How does a small antibody hold a surface that is part hydrocarbon and part polar? On this [Fe-S]-binding protein from Nitrospiraceae, a short helix sets nonpolar side chains beside a lysine, and the neighbouring loops and strand offer tyrosine, glutamine and aspartate. A binder has to cover the greasy parts while finding partners for the polar groups it buries. Our binder is a nanobody, and both chains are numbered sequentially. All structures and effects on binding here are computed predictions, and they may be mistaken.

The target: MDATNVETQDPVITLTDAAVKEVKRLINVQGIEEGGLRLGVKGGGCSGLSYTINFDDKIGQYDQVHEIDGVKVIIDAKSAIYLQGTQLDYQKDLMGGNFKFLNPNANKTCGCGESFSA

The starting nanobody: DVQLVESGGGLVQPGGSLRLSCAASGDDIRIIVVGWYRQAPGKQRELVATIDDDGETDYADSVKGRFTISRDNAKNTVYLQMNSLRPEDTAVYYCNAFIPEEGRPNKNYWGQGTLVTVSS

Co-folded model of the target and the binder:
Amino acid sequence: MDATNVETQDPVITLTDAAVKEVKRLINVQGIEEGGLRLGVKGGGCSGLSYTINFDDKIGQYDQVHEIDGVKVIIDAKSAIYLQGTQLDYQKDLMGGNFKFLNPNANKTCGCGESFSA
Amino acid sequence: DVQLVESGGGLVQPGGSLRLSCAASGDDIRIIVVGWYRQAPGKQRELVATIDDDGETDYADSVKGRFTISRDNAKNTVYLQMNSLRPEDTAVYYCNAFIPEEGRPNKNYWGQGTLVTVSS
């Protein structure tokens, strides 16, 4: 029994326009001339993931580097498996703004361990 | 170029078993990490199992104890043994693997998928 073709060419991760704009703003404000946005996961299992966000200028042997709307995104090999189909968003409210990972592969969203470093 | 091909899908009755294979073809293949995903009609794709190059595995809660992921590096193949199958396991199953290639940007590869139907 053959499967109907399903789109399997999705990028590892996508960024919303809001996320792209905020990342570029942070790069300019903090003077980050080289490197990119490192996205990853830590912890184990599909239900125990914590997302990480950092700025990083180091590219490891098994890192993937993606250019997404002018943002350099760095993802290690294991994180890439868990991040497949995930979308990074930036949501601004009266208290300020937050990056948020939206995971269309699962019904859960983790509370994210977000961090910035320069 | 590296290609991944899934196989082993089919029609099976509830309680039955299937073994899926994800075979990588190419020169000097080294599979660093693999995930098996599945997508049922009208549902979002979900990750069900992973295995890395140290043999460390992980499973979604919905399949723990029923599915076993394994690898055979000599054959560049990753397997998903699916036991005690249930109708809710019906889906197209995809493998996704990180396979580095010298002189090329790092990326993950998707297979085309293999259909598993669990029905009486």

At the outset, the target's helix presents A77 and I81 to binder V33, K78 to binder D52 and E56, and Y82 to binder L47, T50 and D58. CDR3 lies across target Q61 to Q64. Substitutions always refer to the binder, and each variant is compared with the baseline, the best design so far.

We begin in CDR3 with N96H/F98I, which ranks far lower than the baseline. Binder F98 had rested against target Y62, Q64 and A77, while binder N96 only grazed target I81 and Q84. The variant yields no reliable pose, so we cannot see its contacts, and this pair alone cannot tell us which substitution is responsible.

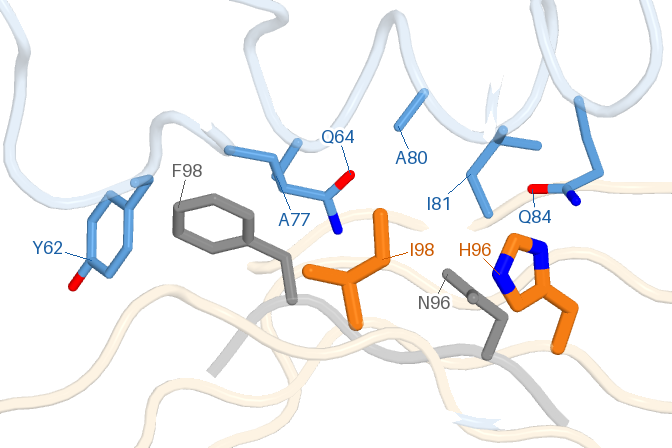
N96H/F98I near target Y62, Q64, A77, I81 and Q84, with old side chains gray, new ones orange and target residues blue. Only one of the repeated predictions is pictured each time, with dashes for its possible hydrogen bonds; the discussion ignores those that don't recur across predictions.

With P100H/N108G, the modelled interface deteriorates. The binder gives up a proline that lay against target Y62 and an amide that hydrogen-bonded to target Q64. Glycine cannot supply that side-chain bond, and both substitutions may loosen CDR3, but the pose is too uncertain to check.

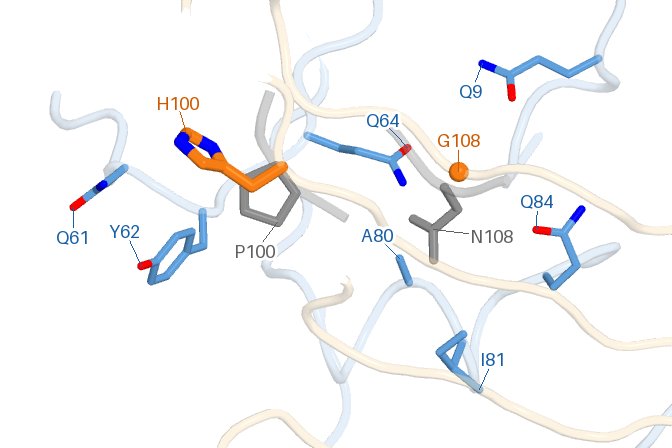
P100H/N108G with target Q61, Y62 and Q64.

F98I on its own ranks about level with the baseline. Isoleucine keeps the contact with target A77 but no longer reaches Y62 or Q64. Binder N106 also stops packing against target Q64, while binder N96 settles against target I81. The aromatic ring is apparently dispensable here, which points to the histidine at 96, alone or in combination, as the trouble in N96H/F98I.

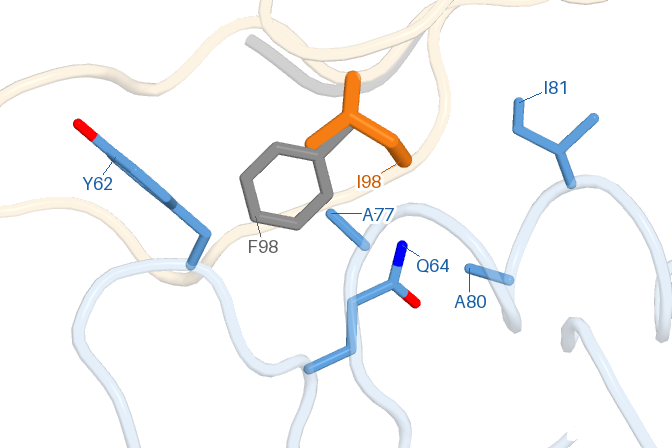
F98I with target Y62, Q64 and A77.

N106H leaves the ranking essentially unchanged. The asparagine hydrogen-bonded to the backbone of target Q61 and D63. In a shifted pose, histidine keeps the Q61 bond and still lies against target Y62 and Q64, but lets go of D63. Another side chain able to donate a hydrogen bond seems an adequate stand-in.

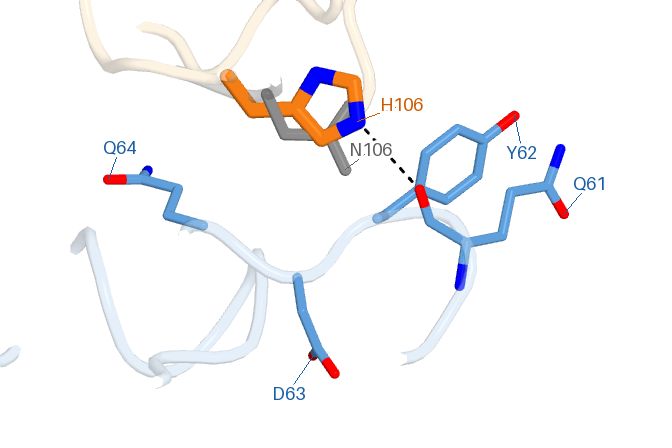
N106H beside target Q61, Y62, D63 and Q64.

Next comes E56D/D58G/N106G, and it ranks worse. All three side chains get shorter, and the pose moves. Binder position 56 loses its salt bridge to target K78, position 58 loses its hold on target G45 and its hydrogen bond to Y82, and glycine at 106 merely brushes target Q61 and D63. Losing polar contacts on both sides of the site is a plausible cause, though we cannot apportion it.

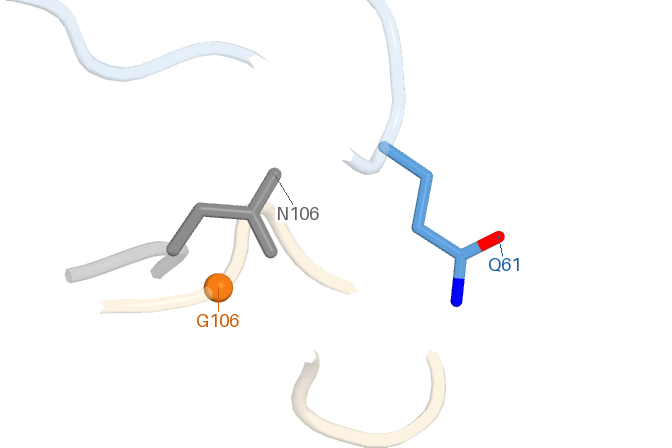
N106G near target Q61, with the old binder laid onto the new pose.

V33I/T50I/N106D also ranks below the baseline. The isoleucines touch more of the helix: both reach target K78, and binder I50 adds target I81 while giving up the hydrogen bond to Y82. As the pose shifts, binder D61 finds a hydrogen bond to target S47. But binder D106 keeps only a contact with target Q64. A charged aspartate cannot donate to backbone carbonyls and may be repelled by target D63, which could outweigh the added packing.

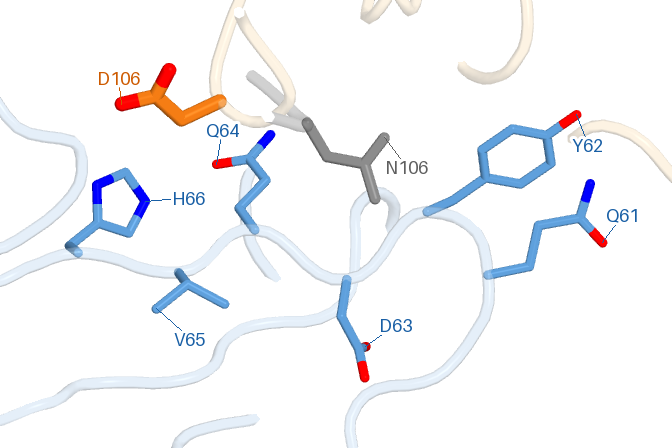
N106D with target Q61, Y62, D63 and Q64.

For I32V/F98W/N106S, the modelled interface deteriorates sharply. All three original binder residues touched target Y62. Two become smaller and one much bulkier, which may spoil the fit around that ring, but no dependable pose emerges to show it.

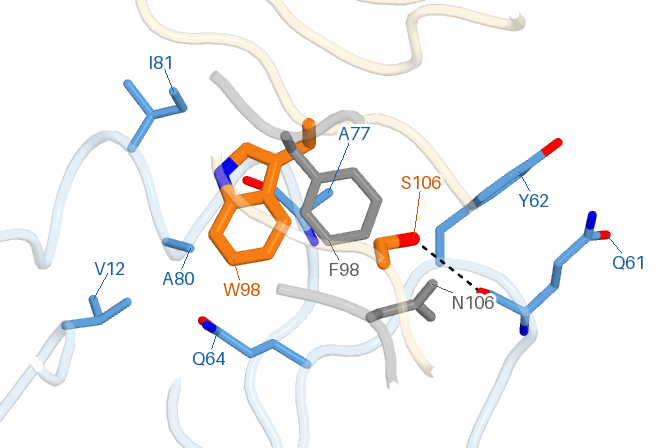
F98W and N106S with target Q61, Y62, Q64 and A77.

Lengthening a CDR2 acid, D58E, makes little difference to the ranking. Aspartate lay against target G45 and hydrogen-bonded to Y82, whereas glutamate only skims target G44 and Y82. That hydrogen bond seems to contribute little by itself.

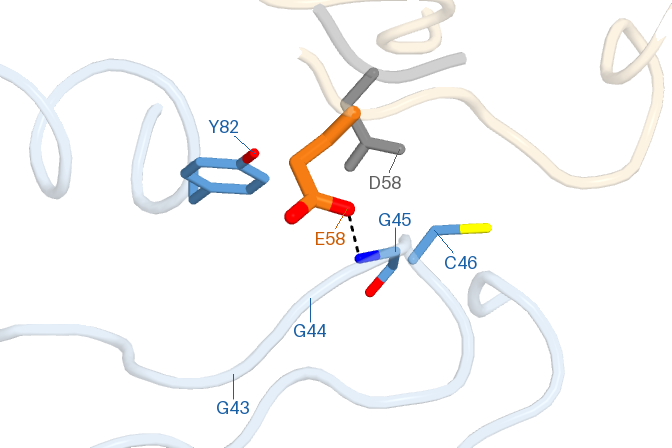
D58E near target G44, G45 and Y82.

G35K ranks far worse. This CDR1 glycine sits just within reach of target I81, and with lysine the complex has no trustworthy pose. A long, charged side chain probably finds neither room nor a partner there. A residue that makes almost no contact may still matter for the space it leaves.

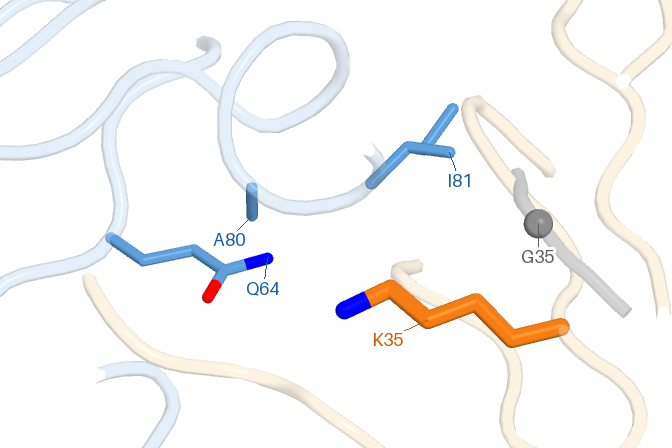
G35K with target Q64, A80 and I81.

I32Y/F98V/N108I falls well down the ranking too. It enlarges a binder residue touching target Y62, shrinks the one spanning target Y62, Q64 and A77, and removes the amide bonded to Q64. With no convincing pose, the cause stays open, although the tolerance of F98I casts some suspicion on the other two substitutions.

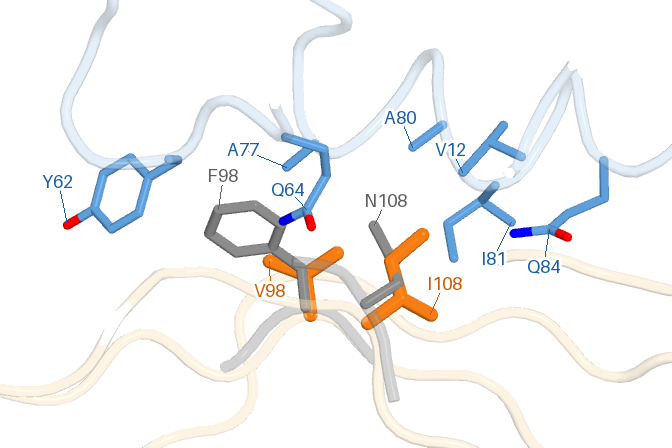
F98V and N108I with target Y62, Q64, A77 and A80.

With T50L, in CDR2, the modelled interface improves. Threonine touched target Y82 and hydrogen-bonded to it. Leucine gives up that bond and lies against both I81 and Y82, so this part of the helix appears to reward hydrocarbon cover. Elsewhere, binder D58 now packs against target Y82, and the framework reaches target N105 through binder Q44 and a backbone hydrogen bond from R45. The earlier isoleucine at 50 covered similar ground, but its companions obscure its effect. T50L becomes the baseline.

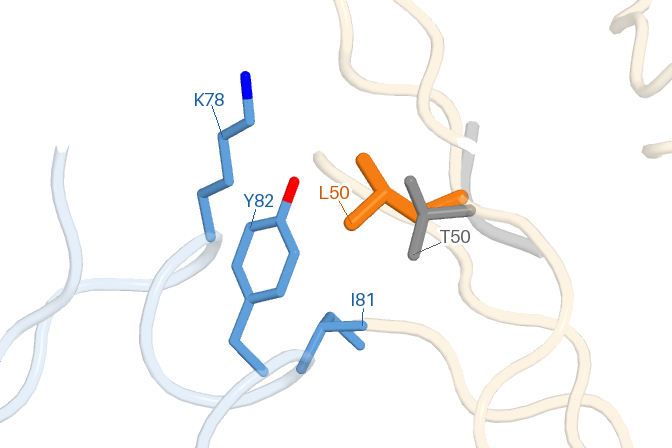
T50L with target K78, I81 and Y82.

L50T/P100E ranks much lower than this new baseline. Threonine regains its bond to target Y82 but uncovers I81, and the framework contacts with target N105 disappear. Binder E100 trades proline's packing on target Y62 for a hydrogen bond to Q61, binder N106 stops packing on target D63, and binder R45 forms a salt bridge to target D10. Undoing the leucine presumably explains part of the drop, and its size suggests that an acid is also a poor neighbour for target Y62.

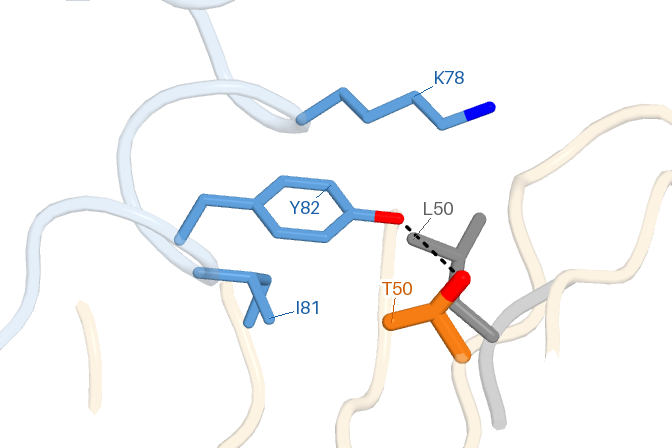
L50T with target K78, I81 and Y82.

F98A/N108Q ranks much the same as the baseline. Alanine hardly reaches target A77, but the longer amide at binder 108 keeps the hydrogen bond to target Q64 and adds packing against Q64 and A80. Binder N106 gains contact with target Y62, while binder R45 loses its bond to target N105. Glutamine may make up for the missing ring, or the ring may simply matter little.

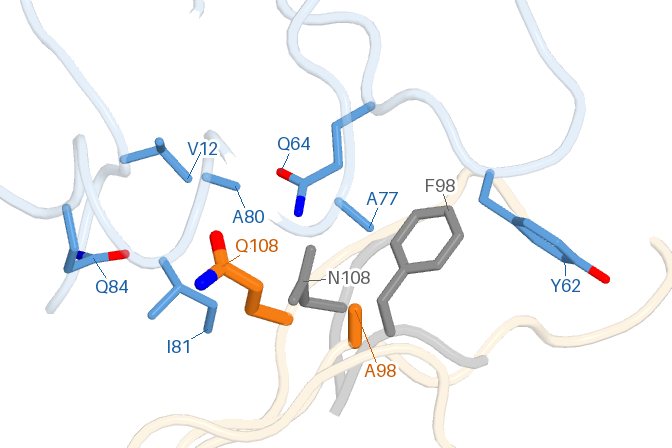
F98A/N108Q with target Y62, Q64, A77 and A80.

The modelled interface deteriorates badly with D52N/F98S, and no pose can be trusted. Binder D52 had formed a salt bridge with target K78, which neutral asparagine cannot do. Since position 98 has tolerated alanine in another pairing, the lost charge is a reasonable suspect, but a polar serine beside target A77 could also be costly.

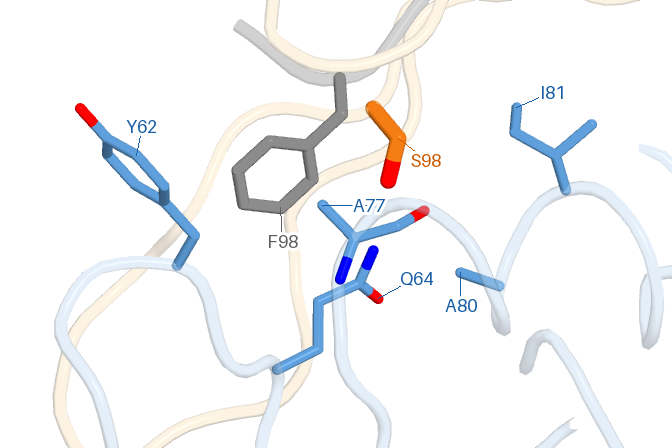
F98S near target Y62, Q64 and A77, with the variant laid onto the earlier design's pose.

V33A/V34A/K107R ranks higher. Binder V33, which in the baseline also touches target K78, gives way to an alanine that meets only A77 and I81. Binder positions 34 and 107 remain at the margins of target I81 and Q64, respectively. The pose shifts, bringing binder I32 against target A77 and binder L50 and D52 against target K78, while the contacts of binder Q44 and R45 with target N105, and of binder L47 with target I81, are lost. Smaller CDR1 side chains may let the helix seat differently, though no substitution is tested alone. All three join the baseline.

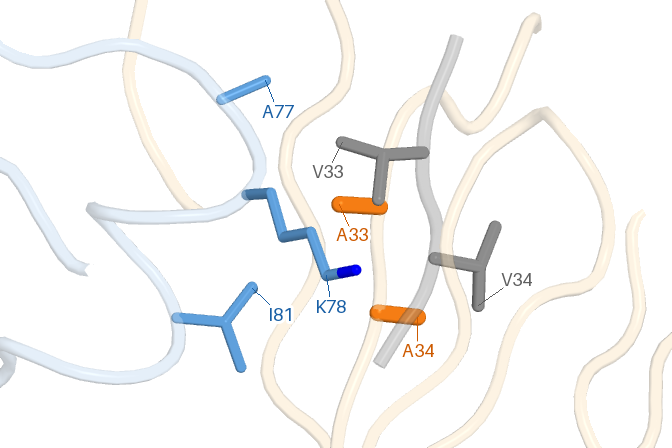
V33A and V34A with target A77, K78 and I81.

G55D/E101R ranks lower. Neither binder position makes a lasting contact with the target, before or after. Yet binder I32 leaves target A77, and target K78 loses both its packing with binder L50 and its salt bridge with binder E56, while binder L47 returns to target I81. The effect is presumably indirect, through loop shape or charge.

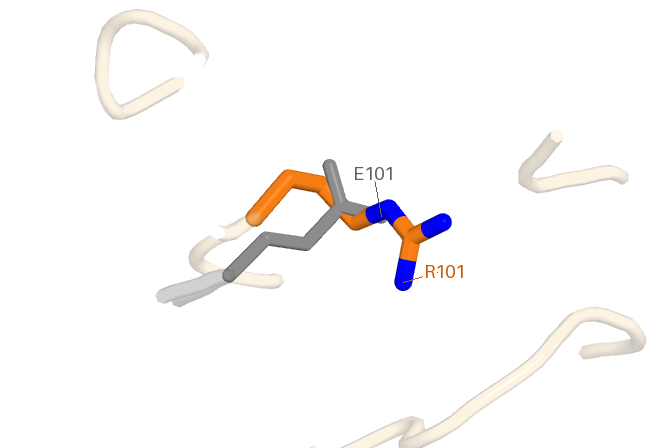
E101R, with no target residue close enough to be drawn.

D54Y/P100V ranks better and is carried forward. Binder position 54 stays clear of the target, and valine at 100 lies against target Y62 as proline did. Binder F98 now reaches target D63 and binder W110 hydrogen-bonds to target Q84, while binder N106 stops packing against target Q64. Valine may let CDR3 adjust while keeping a nonpolar face on the ring, but the direct contacts do not explain the gain or say which substitution earns it.

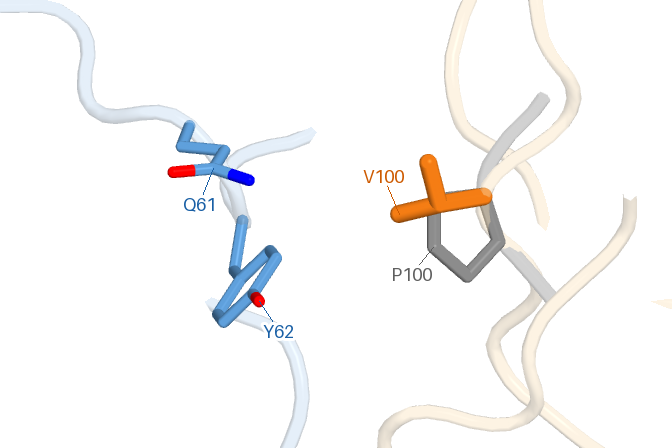
P100V with target Q61 and Y62.

The best design overall therefore carries V33A/V34A/T50L/D54Y/P100V/K107R. It ranks far higher than the starting nanobody, and its predicted interface is moderately confident.

Its sequence: DVQLVESGGGLVQPGGSLRLSCAASGDDIRIIAAGWYRQAPGKQRELVALIDDYGETDYADSVKGRFTISRDNAKNTVYLQMNSLRPEDTAVYYCNAFIVEEGRPNRNYWGQGTLVTVSS

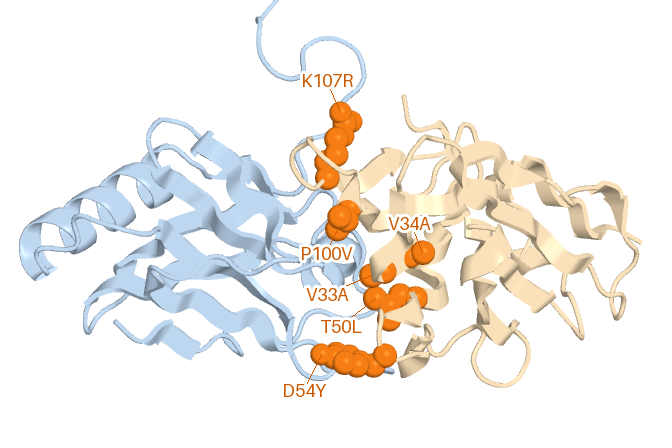
The final complex, target pale blue and binder pale orange, with side chains that differ from the start as orange spheres.

So what does this target want? At its helix, the predictions favor nonpolar cover without crowding. Leucine at binder 50, against target K78, I81 and Y82, is the one gain traced to a single substitution. The preferred design has alanine at binder 33 and 34, glycine at 35, and aspartate at 52 to pair with target K78. From the framework, binder Y37 hydrogen-bonds to the backbone of target I81, and binder W110 to target Q84.

Around target Y62, the predictions favor modest nonpolar side chains, such as binder I32 and V100, with binder R30 supplying a hydrogen bond. For the target's Q61 to Q64 stretch they favor neutral hydrogen-bonding groups: asparagine or histidine at binder 106, and an amide at 108. Binder 98 can do without its ring in some settings, and binder 58 accepts either acid.

The clearest thing to avoid is lysine at binder 35. With less certainty, because they come with other substitutions, the predictions also argue against histidine at binder 96, acids at 100 or 106, and removing the charge at 52.